Side-chain changes in a minibinder against the Vps17 PX domain

A leucine in a proline-rich loop was the most distinctive residue of the site on the target, the PX domain of vacuolar protein sorting-associated protein 17 from Schizosaccharomyces pombe. All structures and binding changes described here were predicted by computation, not observed in experiments.

Target sequence: GPFLRIRIVDIEAENSKDPVIKMNVQTTLPAYRSKLYKNVRRTHAEFKKFAKYLISTHPECLIPAVPEAKTSVSSGIKEDLIYLKSGLQSWLNYVSTNPNLLYDPELQLFVESDYGYS

Starting 91-residue minibinder: LMFLLLNILSKALKYLTPEQKLKFNEEVNKKLKGKLPEYSPDDPGFEEQKKDFIKIAKDLQKFLKKITKKSKHKKEIMKIAEEVIEEIKKA

A model of the two together, with the target as the first chain:
């Protein structure tokens, strides 16, 4: 059936309170411009903004909070980076597999936007 | 386990007023804070995570009961709350 798969491949946190999440995306959804997107870059703040949109727009869904990016992530504490990556991956999996959210054009924009998400 | 909990509990939202939905969503996020990442069933931490999520589900059941005590949909809401507990136990 139709799907959208988003996999985090890296988090760039060394110089920022606002980590950059790199994602690869695979989809069969016909509205998308491509079936494959490599190295899509979104900041943690962009995830939080997108989550606020979902909460306000989808009262039929429980939307989990985006995991916080602690300052210890930028200082190289691997356990905190692993938690952030795994938490964001779980968040993305929930959103992308939820039939009430899958076809939201804002999710498409979050994936496809060339100049970041805002 | 988080997905299972969220997917089942979302069924209750259609029985809640907008004010109740906001309160419930806030409580769910409060209980799930710091519970990421999820373990797979094969990981040694899965059984401890399962125990944590059973407790969270029971706490959320109590919260739902409190905020919906005057609801005419109380039976449906409590059935969903019990379903989440049972499905986590089976995981």
């Amino acid at each position: 059936g139709p799907f959208l798969r988003i996999r985090i491949v890296d988090i760039e946190a060394e110089n920022s309170k606002d980590p950059v999440i790199k994602m690869n995306v695979q989809t069969t959804l016909p509205a998308y411009r491509s079936k494959l997107y490599k190295n899509v870059r979104r900041t943690h703040a962009e995830f939080k903004k997108f989550a606020k949109y979902l909460i306000s727009t989808h009262p039929e869904c429980l939307i989990p909070a985006v995991p916080e990016a602690k300052t210890s992530v930028s200082s190289g504490i691997k356990e905190d980076l692993i938690y952030l990556k795994s938490g964001l991956q779980s968040w993305l999996n929930y959103v992308s597999t939820n039939p009430n959210l899958l076809y939201d054009p804002e999710l498409q924009l979050f994936v496809e936007s060339d100049y970041g998400y805002s | 386990l988080m997905f299972l909990l969220l997917n089942i509990l979302s069924k209750a939202l259609k029985y809640l007023t907008p004010e109740q939905k906001l309160k419930f969503n806030e409580e769910v996020n409060k209980k799930l804070k710091g519970k990421l990442p999820e373990y797979s069933p094969d990981d040694p931490g899965f059984e401890e995570q399962k125990k944590d999520f059973i407790k969270i589900a029971k706490d959320l059941q109590k919260f739902l009961k409190k905020i919906t005590k005057k609801s005419k949909h109380k039976k449906e809401i409590m059935k969903i709350a019990e379903e989440v507990i049972e499905e986590i136990k089976k995981a």

Binder helices 1 and 2 met around that leucine, target Leu62, and nearby Pro64. Helix 1 and a binder loop also touched the target's helical surface from Tyr83 to Tyr94. Each mutant was made from, and compared with, the best design so far, called the incumbent.

Mutant 1. K21M, in helix 2, was predicted to impair binding. Lys21 had only grazed target Pro59, and the mutant could not be placed reliably on the target, so the contacts offered no explanation.

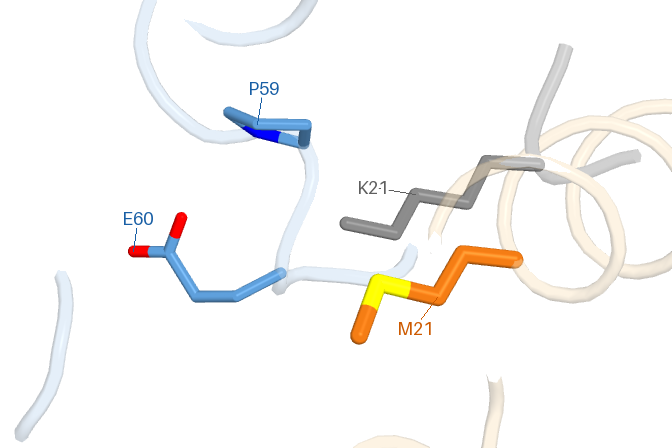
K21M near target Pro59 and Glu60, with the old side chain gray, the new one orange and target residues blue. Dashes in these pictures mark polar contacts in a single prediction; only those that persist from model to model count as bonds in the text.

Mutant 2. The loop change E38D left predicted binding essentially unchanged and was not kept. Both acidic side chains made only glancing contact with target Ser90, although binder Leu36 lost its packing against target Gly87.

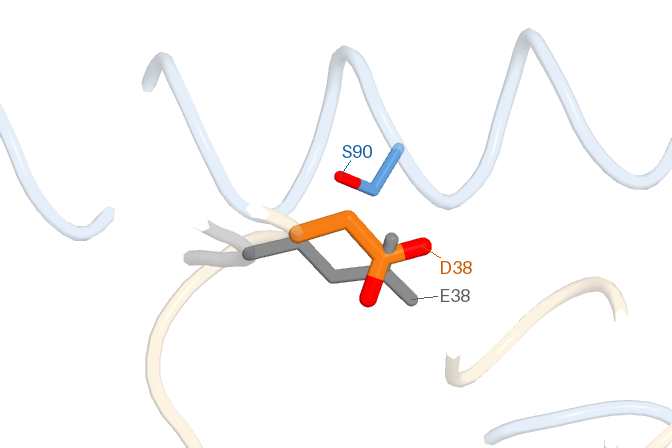
E38D beside target Ser90.

Mutant 3. With N25Q, in helix 2, the modelled interaction got much stronger, and this mutant became the incumbent. Asn25 had rested against target Leu62. Gln25 kept that contact, packed against Ile63 and hydrogen-bonded to its backbone. The extra methylene probably brought the amide within reach of the target loop's main chain.

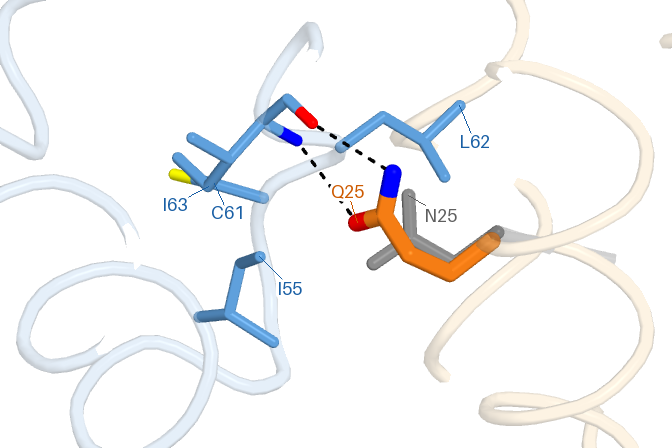
N25Q with target Ile55, Cys61, Leu62 and Ile63.

Mutant 4. L36V, in the binder loop, was expected to reduce affinity. Leu36 had lain against target Gly87 and made a backbone hydrogen bond to Tyr83, whereas Val36 only packed against Tyr83. Glycine leaves a hollow on a helix surface, which valine was perhaps too short to fill.

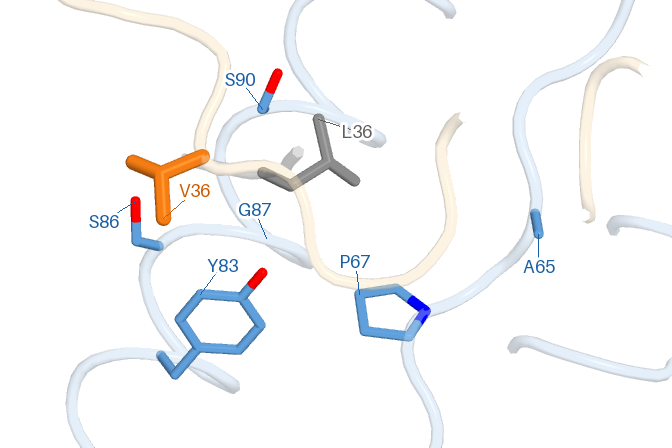
L36V with target Pro67, Tyr83, Gly87 and their neighbours.

Mutant 5. Predicted binding was about the same after F24L, in helix 2, and the incumbent stayed. Either side chain touched target Leu62. New packing of binder Leu9 against target Leu62 and of Gln25 against target Ile55 may have offset the lost contact between binder Asn29 and target Pro64.

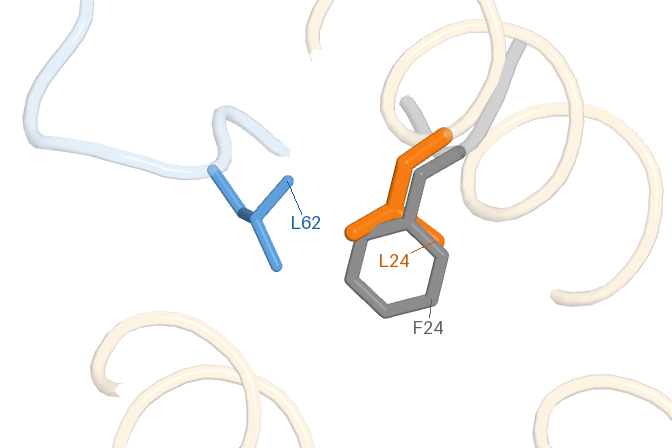
F24L beside target Leu62.

Mutant 6. L13F, in helix 1, was predicted to impair binding severely. Leu13 had fitted against target Glu60, Cys61 and Leu62, but no dependable bound arrangement emerged for the mutant. The rigid ring may have been too bulky so close to the target loop.

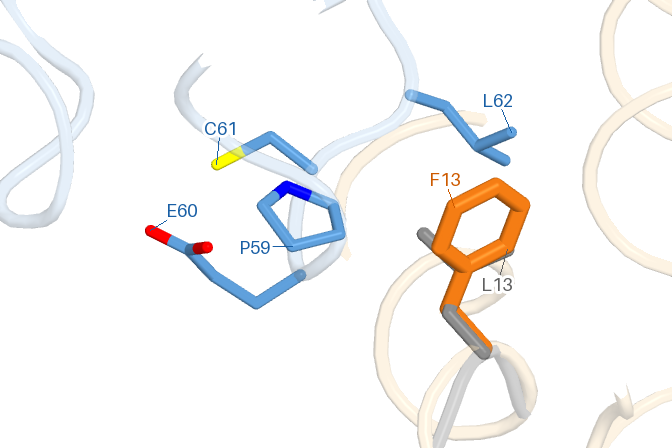
L13F, laid onto the earlier design's pose, with target Pro59, Glu60, Cys61 and Leu62.

Mutant 7. The modelled interface improved with the loop change P37V, which was carried forward. Valine, like proline, lay against target Tyr83 and Ser86, while neighbouring binder Leu36 gained a backbone hydrogen bond to target Ser90. Removing proline's ring plausibly let the loop settle more favorably along the target helix.

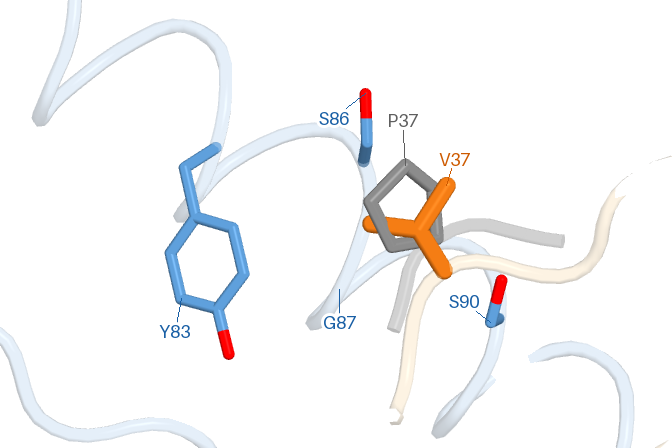
P37V with target Tyr83, Ser86, Gly87 and Ser90.

Mutant 8. V28F, in helix 2, was expected to enhance affinity and entered the incumbent. Val28 had reached only target Leu62, whereas Phe28 spanned Leu62 and Pro64. Binder Leu36 also gained contact with target Pro64, Gly87 and Trp91, though Gln25 no longer touched Leu62. Aromatic rings pack well against proline, and this one probably filled spare space in a nonpolar cluster.

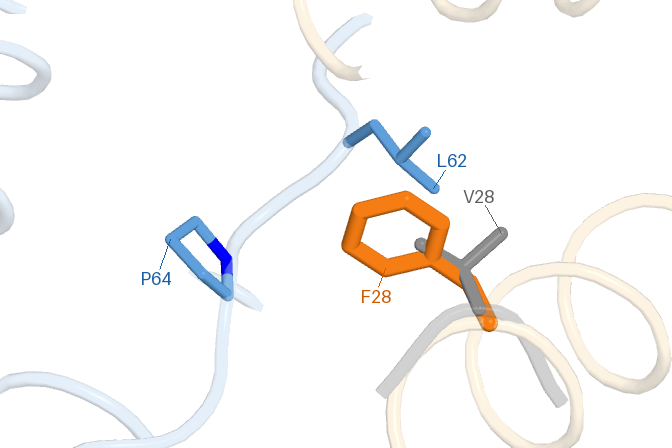
V28F with target Leu62 and Pro64.

Mutant 9. F24L, now made alongside binder Phe28 and Val37, reduced predicted binding. Leu24 still touched target Leu62, as binder Leu9 now did, and binder Met2 shifted from target Ser90 to Pro64. The smaller residue was apparently harder to accommodate in the repacked interface than in mutant 5.

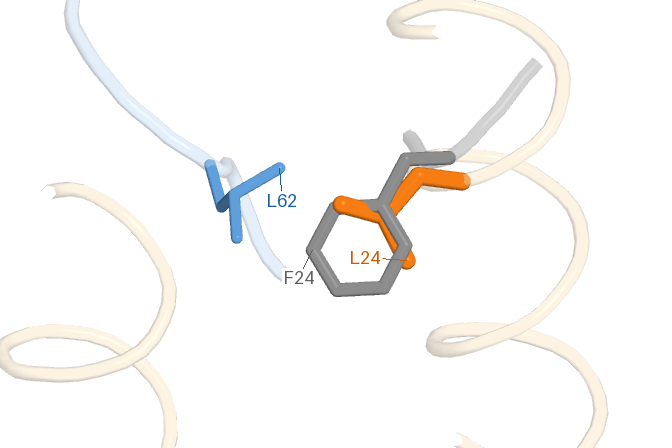
F24L next to target Leu62.

Mutant 10. D42E, in a binder loop, made no appreciable difference to predicted binding and was not retained. Neither acidic residue had any lasting contact with the target.

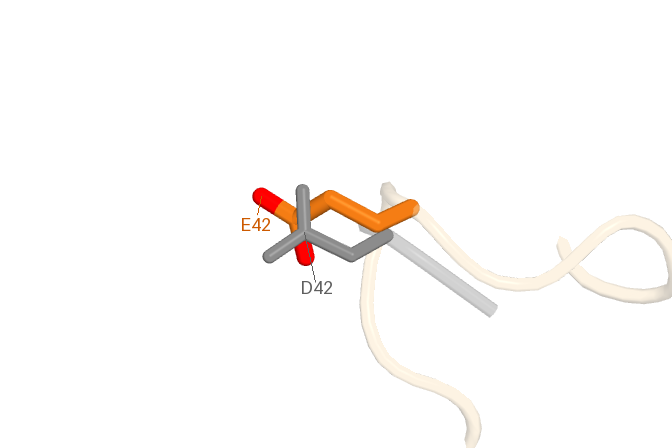
D42E, with no target residue near enough to draw.

Mutant 11. L16M, in the loop after helix 1, was predicted to improve binding, giving a new incumbent. Neither leucine nor methionine engaged the target consistently, so the contacts did not explain the gain. An effect on the binder's own packing was possible.

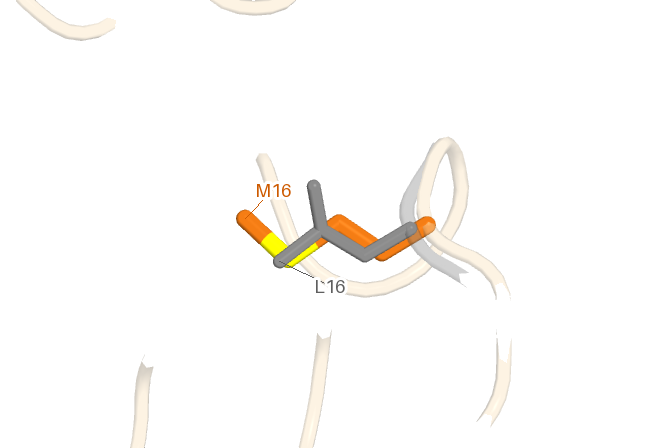
L16M, with no target residue in drawing range.

Mutant 12. The modelled interaction got far weaker with V84A, in helix 4. Neither residue was in steady contact with the target. Elsewhere contacts were even added, including a hydrogen bond from binder Ser10 to the backbone of target Leu62. The interface thus did not account for the loss, which may have reflected poorer packing within the binder.

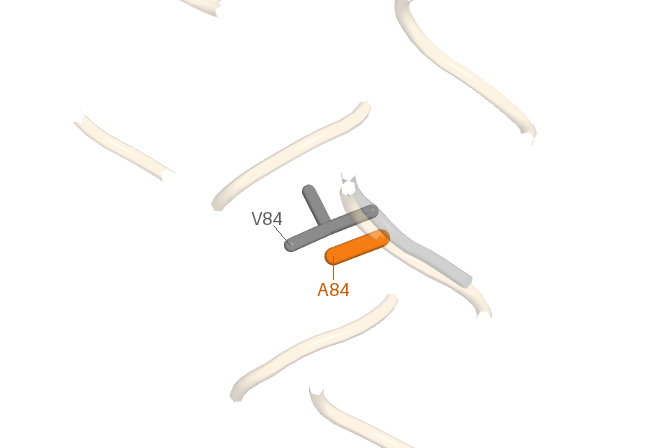
V84A, with no target residue close enough to show.

Mutant 13. N29Q, in helix 2, was expected to reduce affinity sharply. Asn29 had hydrogen-bonded to the backbone of target Ile63 and Ala65. Gln29 kept the packing against Pro64 and Ala65 but bonded only to Ile63, and binder Leu36 lost touch with target Pro64. The same lengthening that helped at position 25 seemed here to spoil a well-spaced bridge.

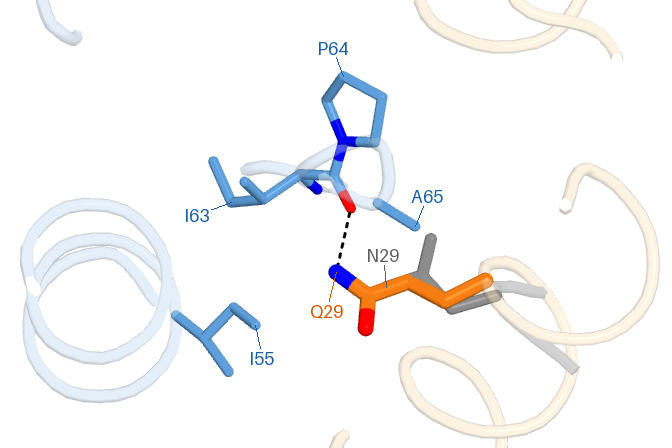
N29Q with target Ile55, Ile63, Pro64 and Ala65.

Mutant 14. When F24L was made with binder Met16 also present, the modelled interface deteriorated. Leu24 retained contact with target Leu62, but binder Phe28 lost it, and Met2 and Phe3 both left target Ser90. Despite new contacts elsewhere, this suggested that the Phe24 ring helped to position the surrounding binder side chains.

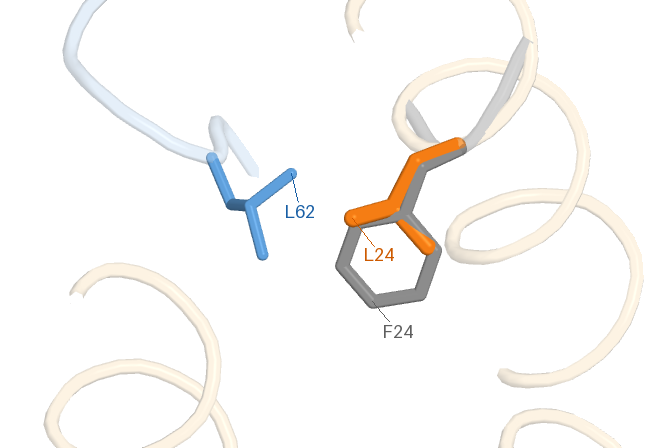
F24L with target Leu62.

Mutant 15. Predicted binding was reduced by L9M, in helix 1. Both side chains merely brushed target Leu62, and binder Gln25 regained contact with that residue. These contacts left the decline unexplained.

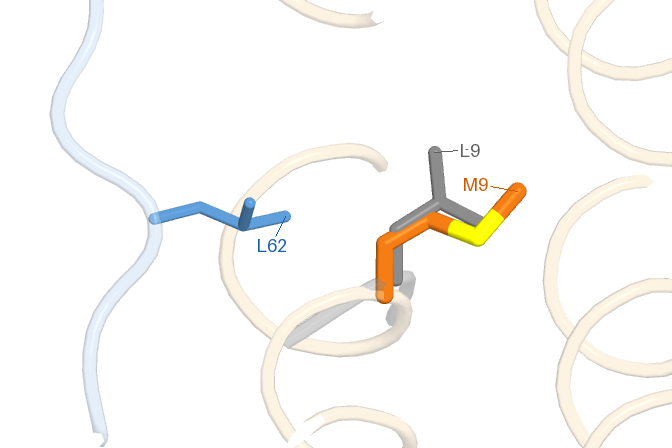
L9M near target Leu62.

Mutant 16. With N29M, the modelled interface deteriorated greatly. Met29 lay against target Ile55 and Ala65 but could not replace the asparagine's hydrogen bonds to the Ile63 and Ala65 backbone. Binder Leu36 again lost target Pro64. Together with mutant 13, this implied that the position needed a short polar group more than added nonpolar surface.

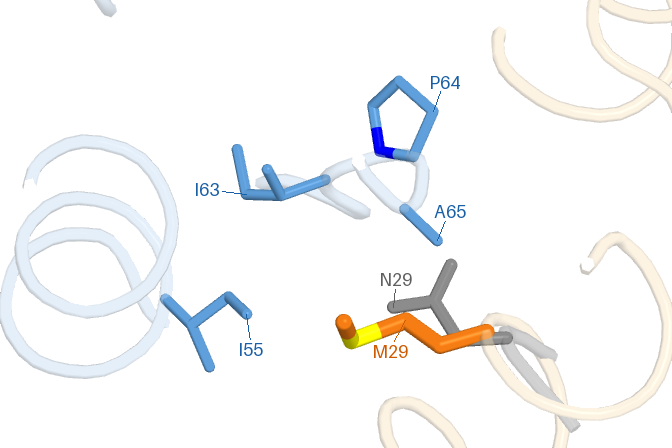
N29M with target Ile55, Ile63, Pro64 and Ala65.

Mutant 17. Q25K, in helix 2, was predicted to impair binding substantially. Gln25 had packed against target Ile55 and Ile63 and bonded to the Ile63 backbone, whereas Lys25 bonded to the Pro59 backbone instead. Binder Asn29 also lost its bond to Ile63, and Lys21 its contact with Pro59. Hydrogen bonds gained elsewhere apparently could not make up for releasing Ile63.

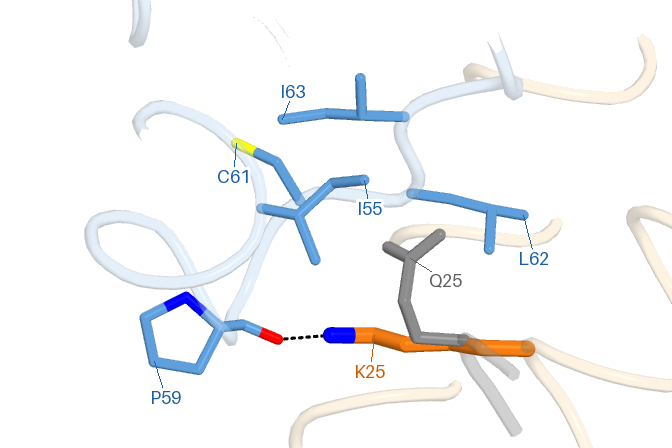
Q25K with target Ile55, Pro59, Cys61, Leu62 and Ile63.

Mutant 18. After the loop change V37S, predicted binding was effectively unchanged, and valine stayed. Ser37 exchanged packing against target Tyr83 and Ser86 for a hydrogen bond to Ser86. This tolerance fitted the idea that the earlier gain had come largely from removing proline.

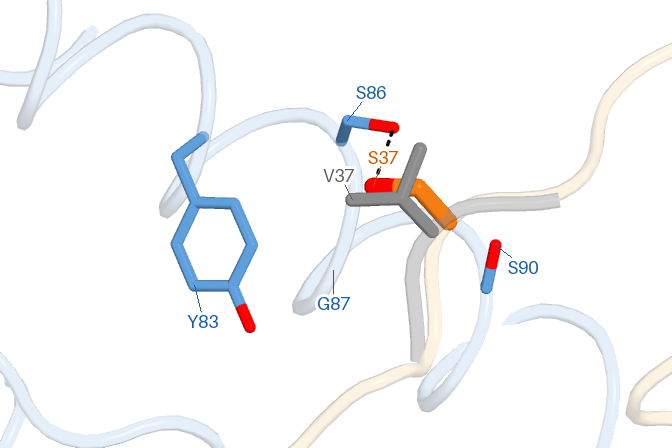
V37S with target Tyr83, Ser86, Gly87 and Ser90.

The best design was mutant 11, carrying L16M+N25Q+V28F+P37V. Its interface was modelled with confidence, and its predicted binding was greatly improved over the start.

Final sequence: LMFLLLNILSKALKYMTPEQKLKFQEEFNKKLKGKLVEYSPDDPGFEEQKKDFIKIAKDLQKFLKKITKKSKHKKEIMKIAEEVIEEIKKA

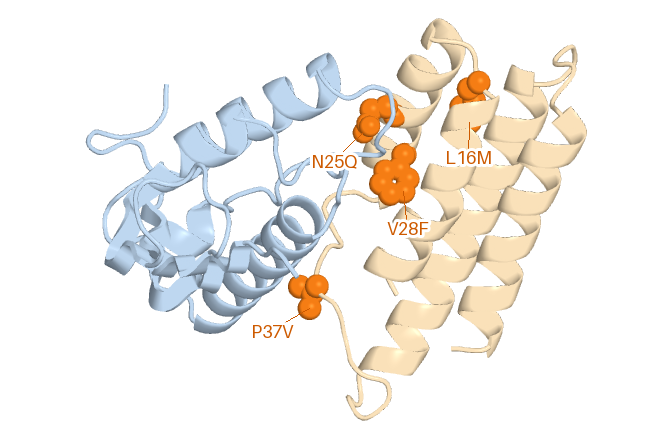
The final complex, with the target pale blue, the binder pale orange and the side chains changed by L16M+N25Q+V28F+P37V as orange spheres.

Overall, the predictions favored a binder that surrounded target Leu62 and Pro64 with nonpolar side chains while hydrogen-bonding to the adjacent backbone. Binder Leu6, Leu13, Phe24 and Phe28 supplied the packing. Amides of matched length supplied the bonds, glutamine at 25 for target Ile63 and asparagine at 29 for Ile63 and Ala65. Along the target helix, binder Met2 and Phe3 covered Ser90, with Phe3 extending to Asn93 and Tyr94. Binder Leu36 reached target Gly87 and Trp91, and position 37 accepted valine or serine in place of proline.

The predictions most strongly disfavored phenylalanine at binder position 13, lysine at 25, the longer glutamine or methionine at 29, and alanine at 84. They also argued against valine at 36, methionine at 9 or 21, and leucine at 24 once Phe28 and Val37 were present. The preference for binder Met16 and Val84 indicated that residues away from the interface could matter too.